Scientist: The target is a tetratricopeptide TPR_2 repeat protein from Nostocales: METANLEQAQVSYNQGLAHLKSGNLDAVIECFREALLLNPNFAEVHNTIGMIQFQIEKYEGAIQLFDNALSMNPNFAEAYNNRGLARSKICHKSEFPKVIEDYTKAIALNPNLVQAYINRADTYKNLTGDNPAAILDYSQVISLDPNCLSAYINRANIYFLSGELEKSLSDLEKVLSLDTDCAEAYCGRGTVRFYLGDVEGAKKDLFKAFDLYKARGNMVYCAFTRSLIMELFRDFEVYKDLFGVESEIAKSKK

The starting nanobody is: EVQLVESGGGLVQPGGSLRLSCAASGFTLSNYFMHWVRQAPGKGLEWIGRIEQTGGTFYAPSLKSLVTISRDNSKNTLYLQMNSLRAEDTATYYCVRNDGGSFFGGIDHWGQGTTVTVSS

The predicted pose of the binder on its target:
Amino acid sequence: METANLEQAQVSYNQGLAHLKSGNLDAVIECFREALLLNPNFAEVHNTIGMIQFQIEKYEGAIQLFDNALSMNPNFAEAYNNRGLARSKICHKSEFPKVIEDYTKAIALNPNLVQAYINRADTYKNLTGDNPAAILDYSQVISLDPNCLSAYINRANIYFLSGELEKSLSDLEKVLSLDTDCAEAYCGRGTVRFYLGDVEGAKKDLFKAFDLYKARGNMVYCAFTRSLIMELFRDFEVYKDLFGVESEIAKSKK
Amino acid sequence: EVQLVESGGGLVQPGGSLRLSCAASGFTLSNYFMHWVRQAPGKGLEWIGRIEQTGGTFYAPSLKSLVTISRDNSKNTLYLQMNSLRAEDTATYYCVRNDGGSFFGGIDHWGQGTTVTVSS
């Protein structure tokens, strides 16, 4: 009898997931309510409702639902990861260690949970500024999923900002070998090529990024890329003048 | 619910100054790259600059000496200070949140815009 209720709770939950895929939100709510009536300790239902709250940007409510899931199942790796992500959207900087702890617990419970490494790397990169730790986690993402373009792009960004231009270039070239229309990778490679002294390659890549952003209708990054082109090439000429590059200018005239 | 609400636009005389505000709610503003962009009537969109999580600022070359981006984390508010205003600064001004925090790309949430008109 109790086993039959748990089996029926799982069926109702699975039906709710199917309705979620089809966008029938009223049916989702009905199915999840039935699942919780049949199994009051159904951690997965709370986690899924929390993810729905997260998608509609209700982060406080999402955190509470992930807390409920974890009180019912303290070994729920995905719920730790989800709570860490929701916390990262709204927490004060003094709470960044708690965000990291959630991802770290998720990884300890499931070392193959690629999204937890991505989220922890993003937090190290964007929030705490721990670039070495971010690189380690993006590198683990790449080890687990060699086709994860965002991990290469983000690692390249860190390498660029730390002055490791050749490592940045290598990651951006990998992205372009996997996706020949990645605007972000052309923007990045063009920038890196500029600082490596490949001015013509930099121009080609930055104009390609501009065209790709324009074609996608991403007009903000279209405008940003144009502004970046103007900044880099204007600053390059000023930079050459400031350091007495008269001999280099004479060489280039040959 | 994530919201960005710009304010402080209006009519100003050439040579004047104006500070625009962008009030953020539903997220912590300093956890993201924040951008200012503008669109003049009949023109394409123009990127003004950004402020990074660390407080570092970057500006379009043509605007570098005329604008300053700052923020007040206690009010969760982004600012754009504009000086020596000219007729070509007439535009609708938007703040934009960037989740990616990347020099290379990624913008995902726009404010509603505030209009600045510079005329004598």

Colleague: All structures and binding effects here are computed with a model, not measured.

Scientist: Numbering each chain sequentially, what do the nanobody mutations N31V in CDR1 and I107L in CDR3 do?

Colleague: The mutant scores below the start, which remains the working design. Asn31 hydrogen-bonds to the backbone of target Ser88, which a valine side chain cannot do, and Ile107 rests on target Val220. The mutant cannot be placed reliably, so its contacts are unknown.

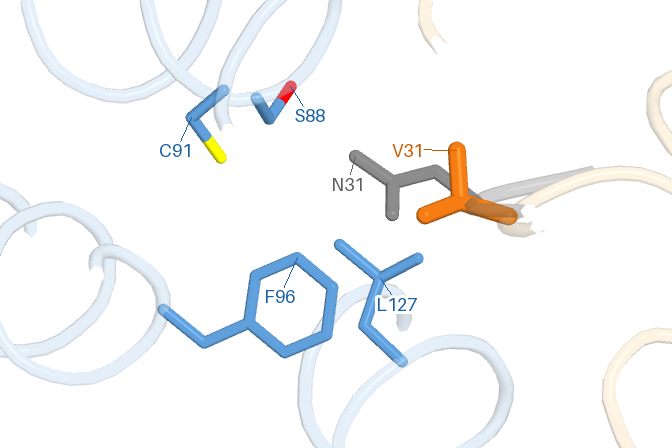
N31V beside target Ser88, Phe96 and Leu127, with the old side chain gray, the new one orange and target residues blue. Throughout, dashed lines are the polar contacts of just the one model drawn; the text counts only contacts that most of the models share.

Scientist: What about F104W and D108Q, both in CDR3?

Colleague: Predicted affinity is much higher, and this becomes the working design. Phe104 touches target Ile153 and Glu184, whereas Trp104 lies against the target's helical residues Ala156, Asn157, Phe160, Leu172, Glu184, Cys187 and Gly188, and its backbone bonds to target Tyr213. The larger ring probably fills a pocket between helices. Gln108 also reaches target Val220, where Asp108 has no stable contact, so either mutation may contribute.

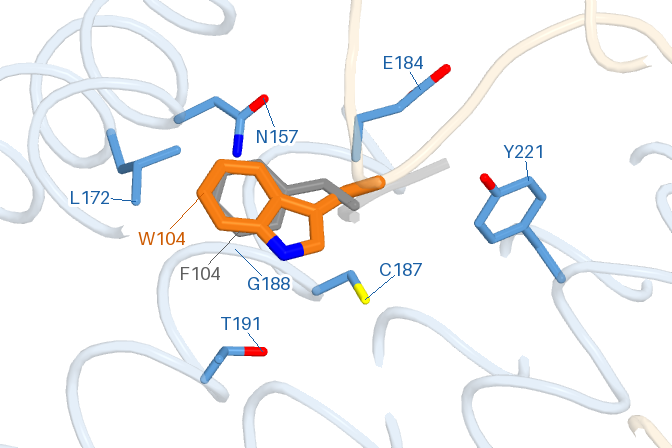
F104W among target Asn157, Leu172, Glu184, Cys187 and Gly188.

Scientist: How does Q53Y in CDR2 fare with G101H in CDR3?

Colleague: It scores about level with the working design, so neither is kept. Tyr53 retains glutamine's contacts with target Asn126 and Leu127 and bonds to the backbone of target Lys125. His101 adds hydrogen bonds to target Asp122 and Asn126. These new bonds may only repay the cost of taking polar groups out of water.

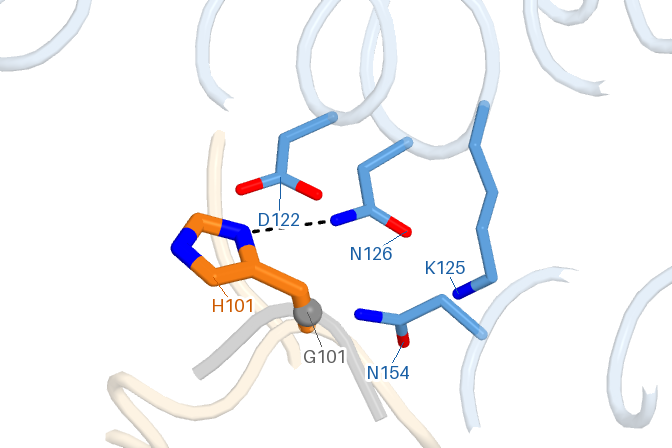
G101H near target Asp122, Lys125 and Asn126.

Scientist: And Y32W in CDR1 with S102V in CDR3?

Colleague: The modelled interaction gets much weaker. Trp32 engages target Lys89 more closely than tyrosine does, but Val102 loses serine's backbone hydrogen bond to target Asn154, and binder Trp104 loses target Ala156 and Phe160. Branched valine may distort the loop, though the two mutations aren't separated.

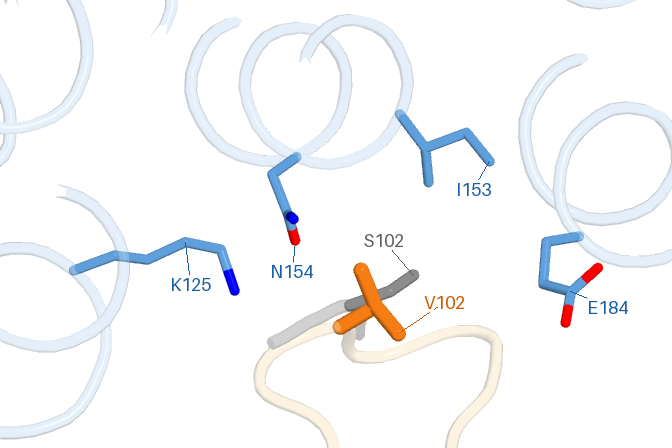
S102V beside target Ile153, Asn154 and Glu184.

Scientist: What does F33Q in CDR1 do alone?

Colleague: Predicted affinity is essentially unchanged, and Phe33 stays. The ring only grazes target Lys125 and Asn126, while glutamine hydrogen-bonds to target Tyr221. Losses elsewhere, including the backbone bond from binder Gly101 to target Lys125, may cancel that gain.

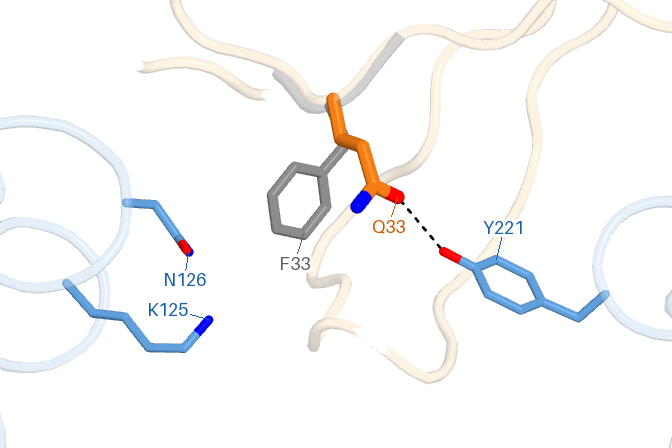
F33Q with target Lys125, Asn126 and Tyr221.

Scientist: Suppose CDR3 takes S102L and W104I.

Colleague: That is a far poorer predicted binder. The pose shifts, and Ile104 meets target Ile153 in place of the tryptophan's pocket. Leu102 trades the bond to target Asn154 for contact with target Phe224. Isoleucine is hydrophobic but probably too small to replace a broad ring, and Leu102 may add to the cost.

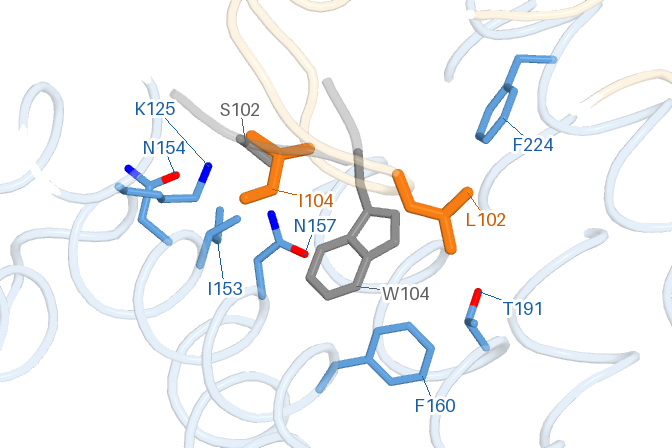
W104I and S102L amid target Ile153, Asn154, Asn157 and Phe224.

Scientist: What about F103I, in the same loop?

Colleague: It is expected to help, and it joins the working design. Like phenylalanine, Ile103 touches target Asn157 and bonds through its backbone to target Tyr221. It gives up target Phe243 but gains target Phe160 and a backbone bond to Asn157, while binder His35 gains a bond to Tyr221. The smaller side chain seems to let the loop settle against the helix.

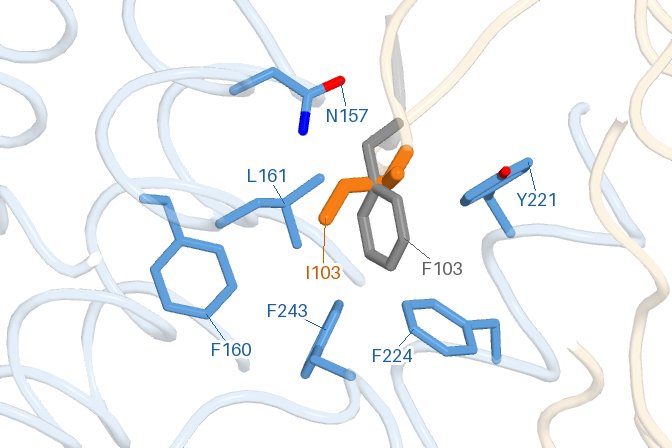
F103I beside target Asn157, Phe160, Tyr221 and Phe243.

Scientist: And V96F with N98E, at the start of CDR3?

Colleague: This mutant scores far below the working design. Phe96 touches target Val220 just as valine does, and Glu98 bonds to target Tyr221, which Asn98 only brushes. However, binder His35 loses its contacts with both of those target residues. The larger side chains may crowd it out.

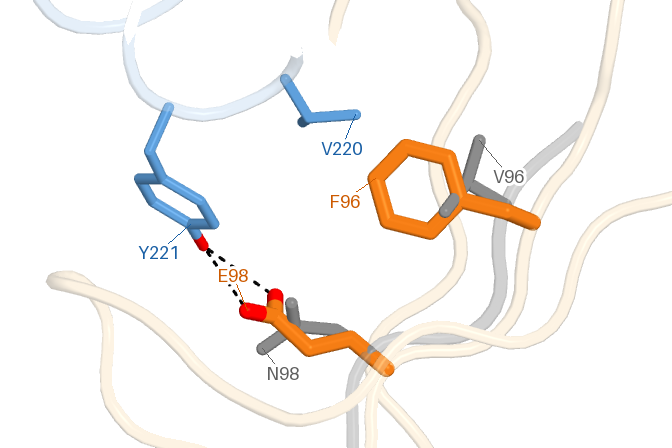
N98E and V96F next to target Val220 and Tyr221.

Scientist: What happens with W104M by itself?

Colleague: Predicted affinity is much lower. Met104 sits against target Ser150 and Ile153, outside the tryptophan's pocket, and the pose shifts. Binder His35 loses target Tyr221, and binder Ile103 loses its bond to target Asn157. As a single mutation, this is the clearest sign that the rigid indole ring anchors the surrounding interface.

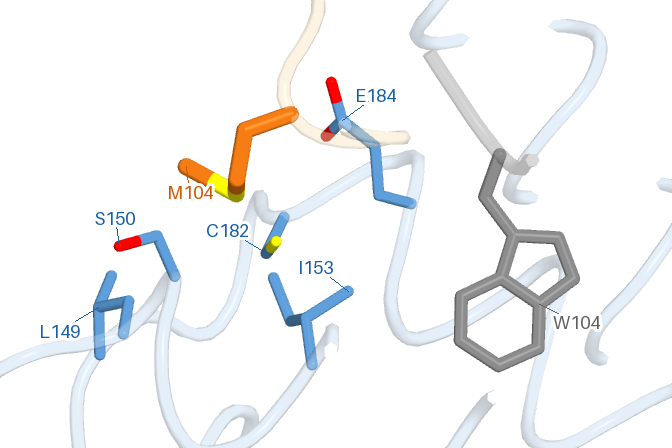
W104M near target Ser150, Ile153 and Glu184, with the old binder laid onto the new pose.

Scientist: How about F58I in CDR2 and G106Q in CDR3?

Colleague: The pair is expected to hurt badly. Neither residue at binder position 58 makes a lasting target contact. Gln106 bonds to target Glu184, which glycine hardly reaches, but binder His35 and Ile103 both lose their bonds to target Tyr221. The loop may need glycine's flexibility, though an indirect effect of Ile58 is possible.

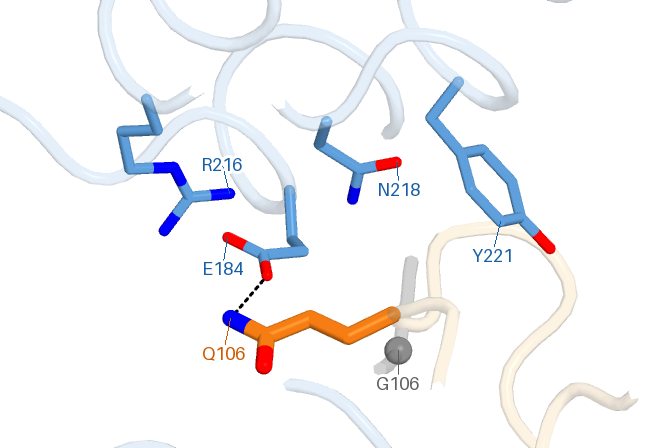
G106Q with target Glu184, Asn218 and Tyr221.

Scientist: What do W104Q and Q108I give?

Colleague: A much weaker modelled interaction. Gln104 touches target Ser150 instead of the pocket, and Ile108 loses glutamine's contact with target Val220, only skimming target Asn218. A flexible polar amide is presumably a poor substitute for tryptophan's wide packing surface.

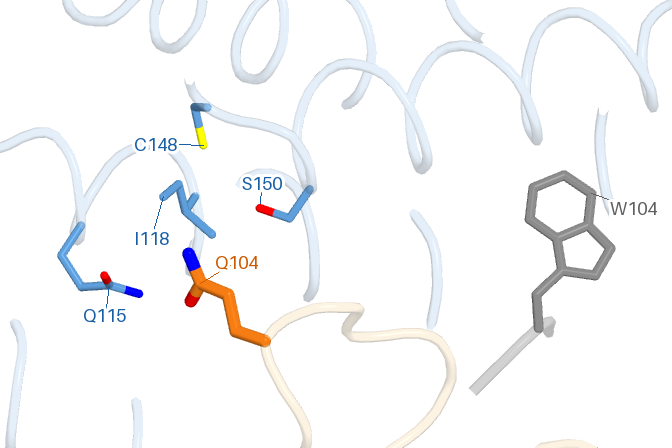
W104Q near target Cys148 and Ser150, with the old binder laid onto the new pose.

Scientist: And Y32R together with W104I?

Colleague: It scores far below the working design. Tyr32 lies at the edge of target Lys89, where arginine could bring like charges together, and Ile104 removes the pocket-filling ring. Both explanations are tentative, because the mutant has no dependable pose.

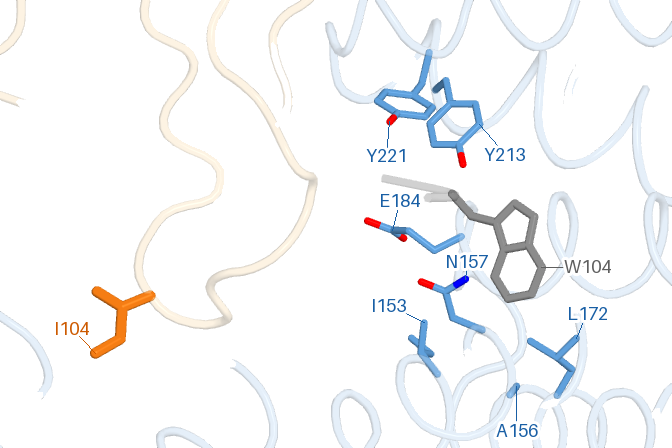
W104I among target Ala156, Asn157, Leu172 and Glu184, with the mutant laid onto the earlier design's pose.

Scientist: What about E52D in CDR2 with G100D in CDR3?

Colleague: Predicted affinity is lower. Binder position 52 has no persistent target contact either way, and Asp100 loses glycine's faint touch on target Asn126. Binder Asn31 also loses target Cys91 and Phe96. The effect looks indirect, and the mutated residues' own contacts don't explain it.

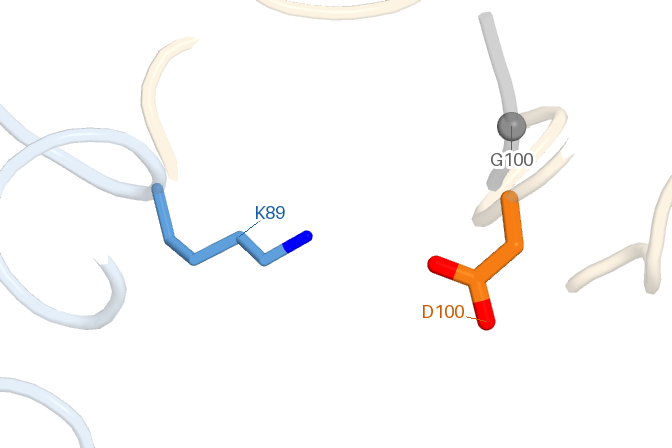
G100D with target Lys89.

Scientist: How does F58L with W104F compare?

Colleague: It is a poorer predicted binder. Leu58 just brushes target Phe224. Phe104 stays in the pocket and keeps the backbone bond to target Tyr213, but no longer reaches target Ala156, Phe160 or Leu172. The smaller aromatic ring appears to do only part of tryptophan's job.

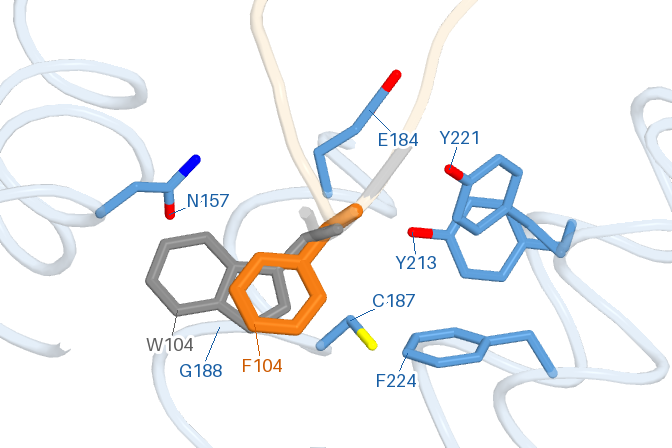
W104F beside target Asn157, Glu184, Cys187 and Tyr213.

Scientist: And N98Q with I103F?

Colleague: The modelled interaction gets weaker. Gln98 gains a hydrogen bond to target Tyr221 while binder His35 loses its own. Phe103 gives up target Phe160 and the backbone bond to target Asn157. That agrees with the earlier preference for isoleucine, although Gln98 may share the cost.

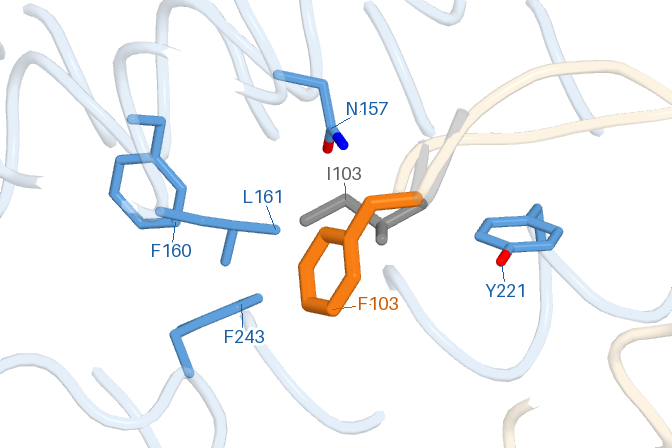
I103F near target Asn157, Phe160 and Tyr221.

Scientist: What if W104F comes with Q53L?

Colleague: Predicted affinity is far lower. Leu53 keeps target Asn126 and adds target Leu127. Phe104 holds only the target's Glu184, Cys187 and Gly188 side of the pocket, plus the Tyr213 bond, and binder Ile103 loses target Phe160 and its bond to target Asn157. An underfilled pocket may loosen the neighbouring residue, but Leu53's share is unresolved.

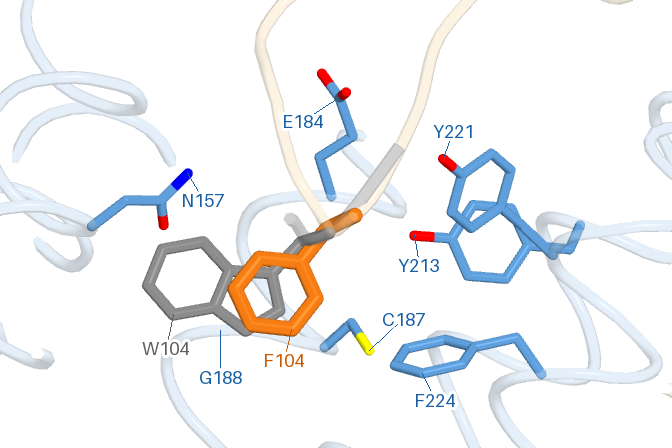
W104F with target Glu184, Cys187, Gly188 and Tyr213.

Scientist: What do Y32F in CDR1 and T54L in CDR2 do?

Colleague: The mutant scores above the working design, and both mutations are kept. Phe32 rests against target Lys89, which tyrosine only grazes. Leu54 reaches target Asn126, where threonine has no stable contact, and binder Gln53 regains target Leu127. Added nonpolar packing is a plausible reason, though neither mutation is isolated.

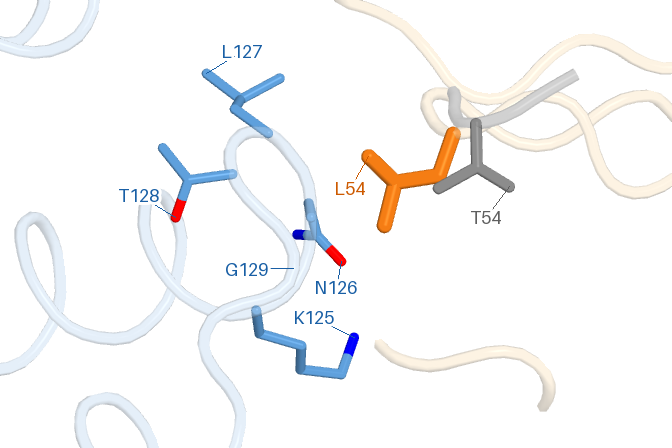
T54L beside target Lys125, Asn126 and Leu127.

Scientist: Which design ranks highest overall?

Colleague: That one, carrying Y32F, T54L, F103I, F104W and D108Q. Its predicted affinity is far higher than the start's, and its interface is modelled with confidence. Its sequence is: EVQLVESGGGLVQPGGSLRLSCAASGFTLSNFFMHWVRQAPGKGLEWIGRIEQLGGTFYAPSLKSLVTISRDNSKNTLYLQMNSLRAEDTATYYCVRNDGGSIWGGIQHWGQGTTVTVSS

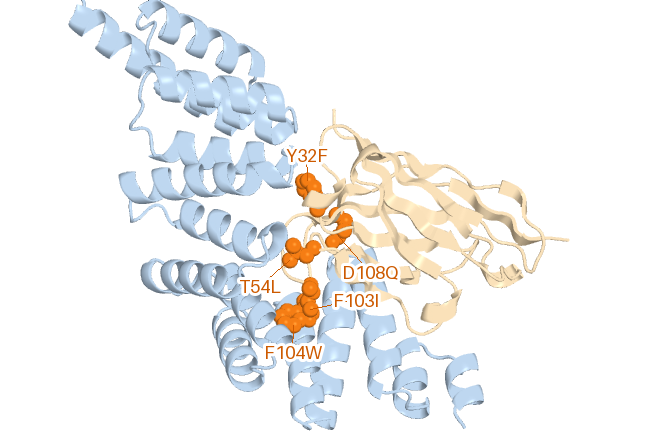
The final complex, with the target pale blue, the binder pale orange and side chains that differ from the start as orange spheres.

Scientist: So what does this target want from a binder?

Colleague: Above all, the predictions favor tryptophan at binder position 104, in the pocket lined by target Ala156, Asn157, Phe160, Leu172, Glu184, Cys187 and Gly188. Beside it they prefer isoleucine to phenylalanine at 103, with the backbone bonded to target Asn157 and Tyr221. Binder His35, Val37, Leu45, Trp47, Val96, Gln108 and Trp110 supply a largely nonpolar surface for the target helix around Val220. In CDR1, polar Thr28 and Asn31 bond to the target backbone from Ser88 to Cys91, and hydrophobic residues at binder positions 32 and 54 are favored as a pair.

The predictions argue against smaller or polar residues at 104. They also disfavor extra bulk at binder positions 96, 98, 102 and 106, though that evidence comes only from paired mutations. A new hydrogen bond is not enough to raise predicted affinity, especially when it comes at the expense of the contacts made by binder His35, Ile103 or Trp104.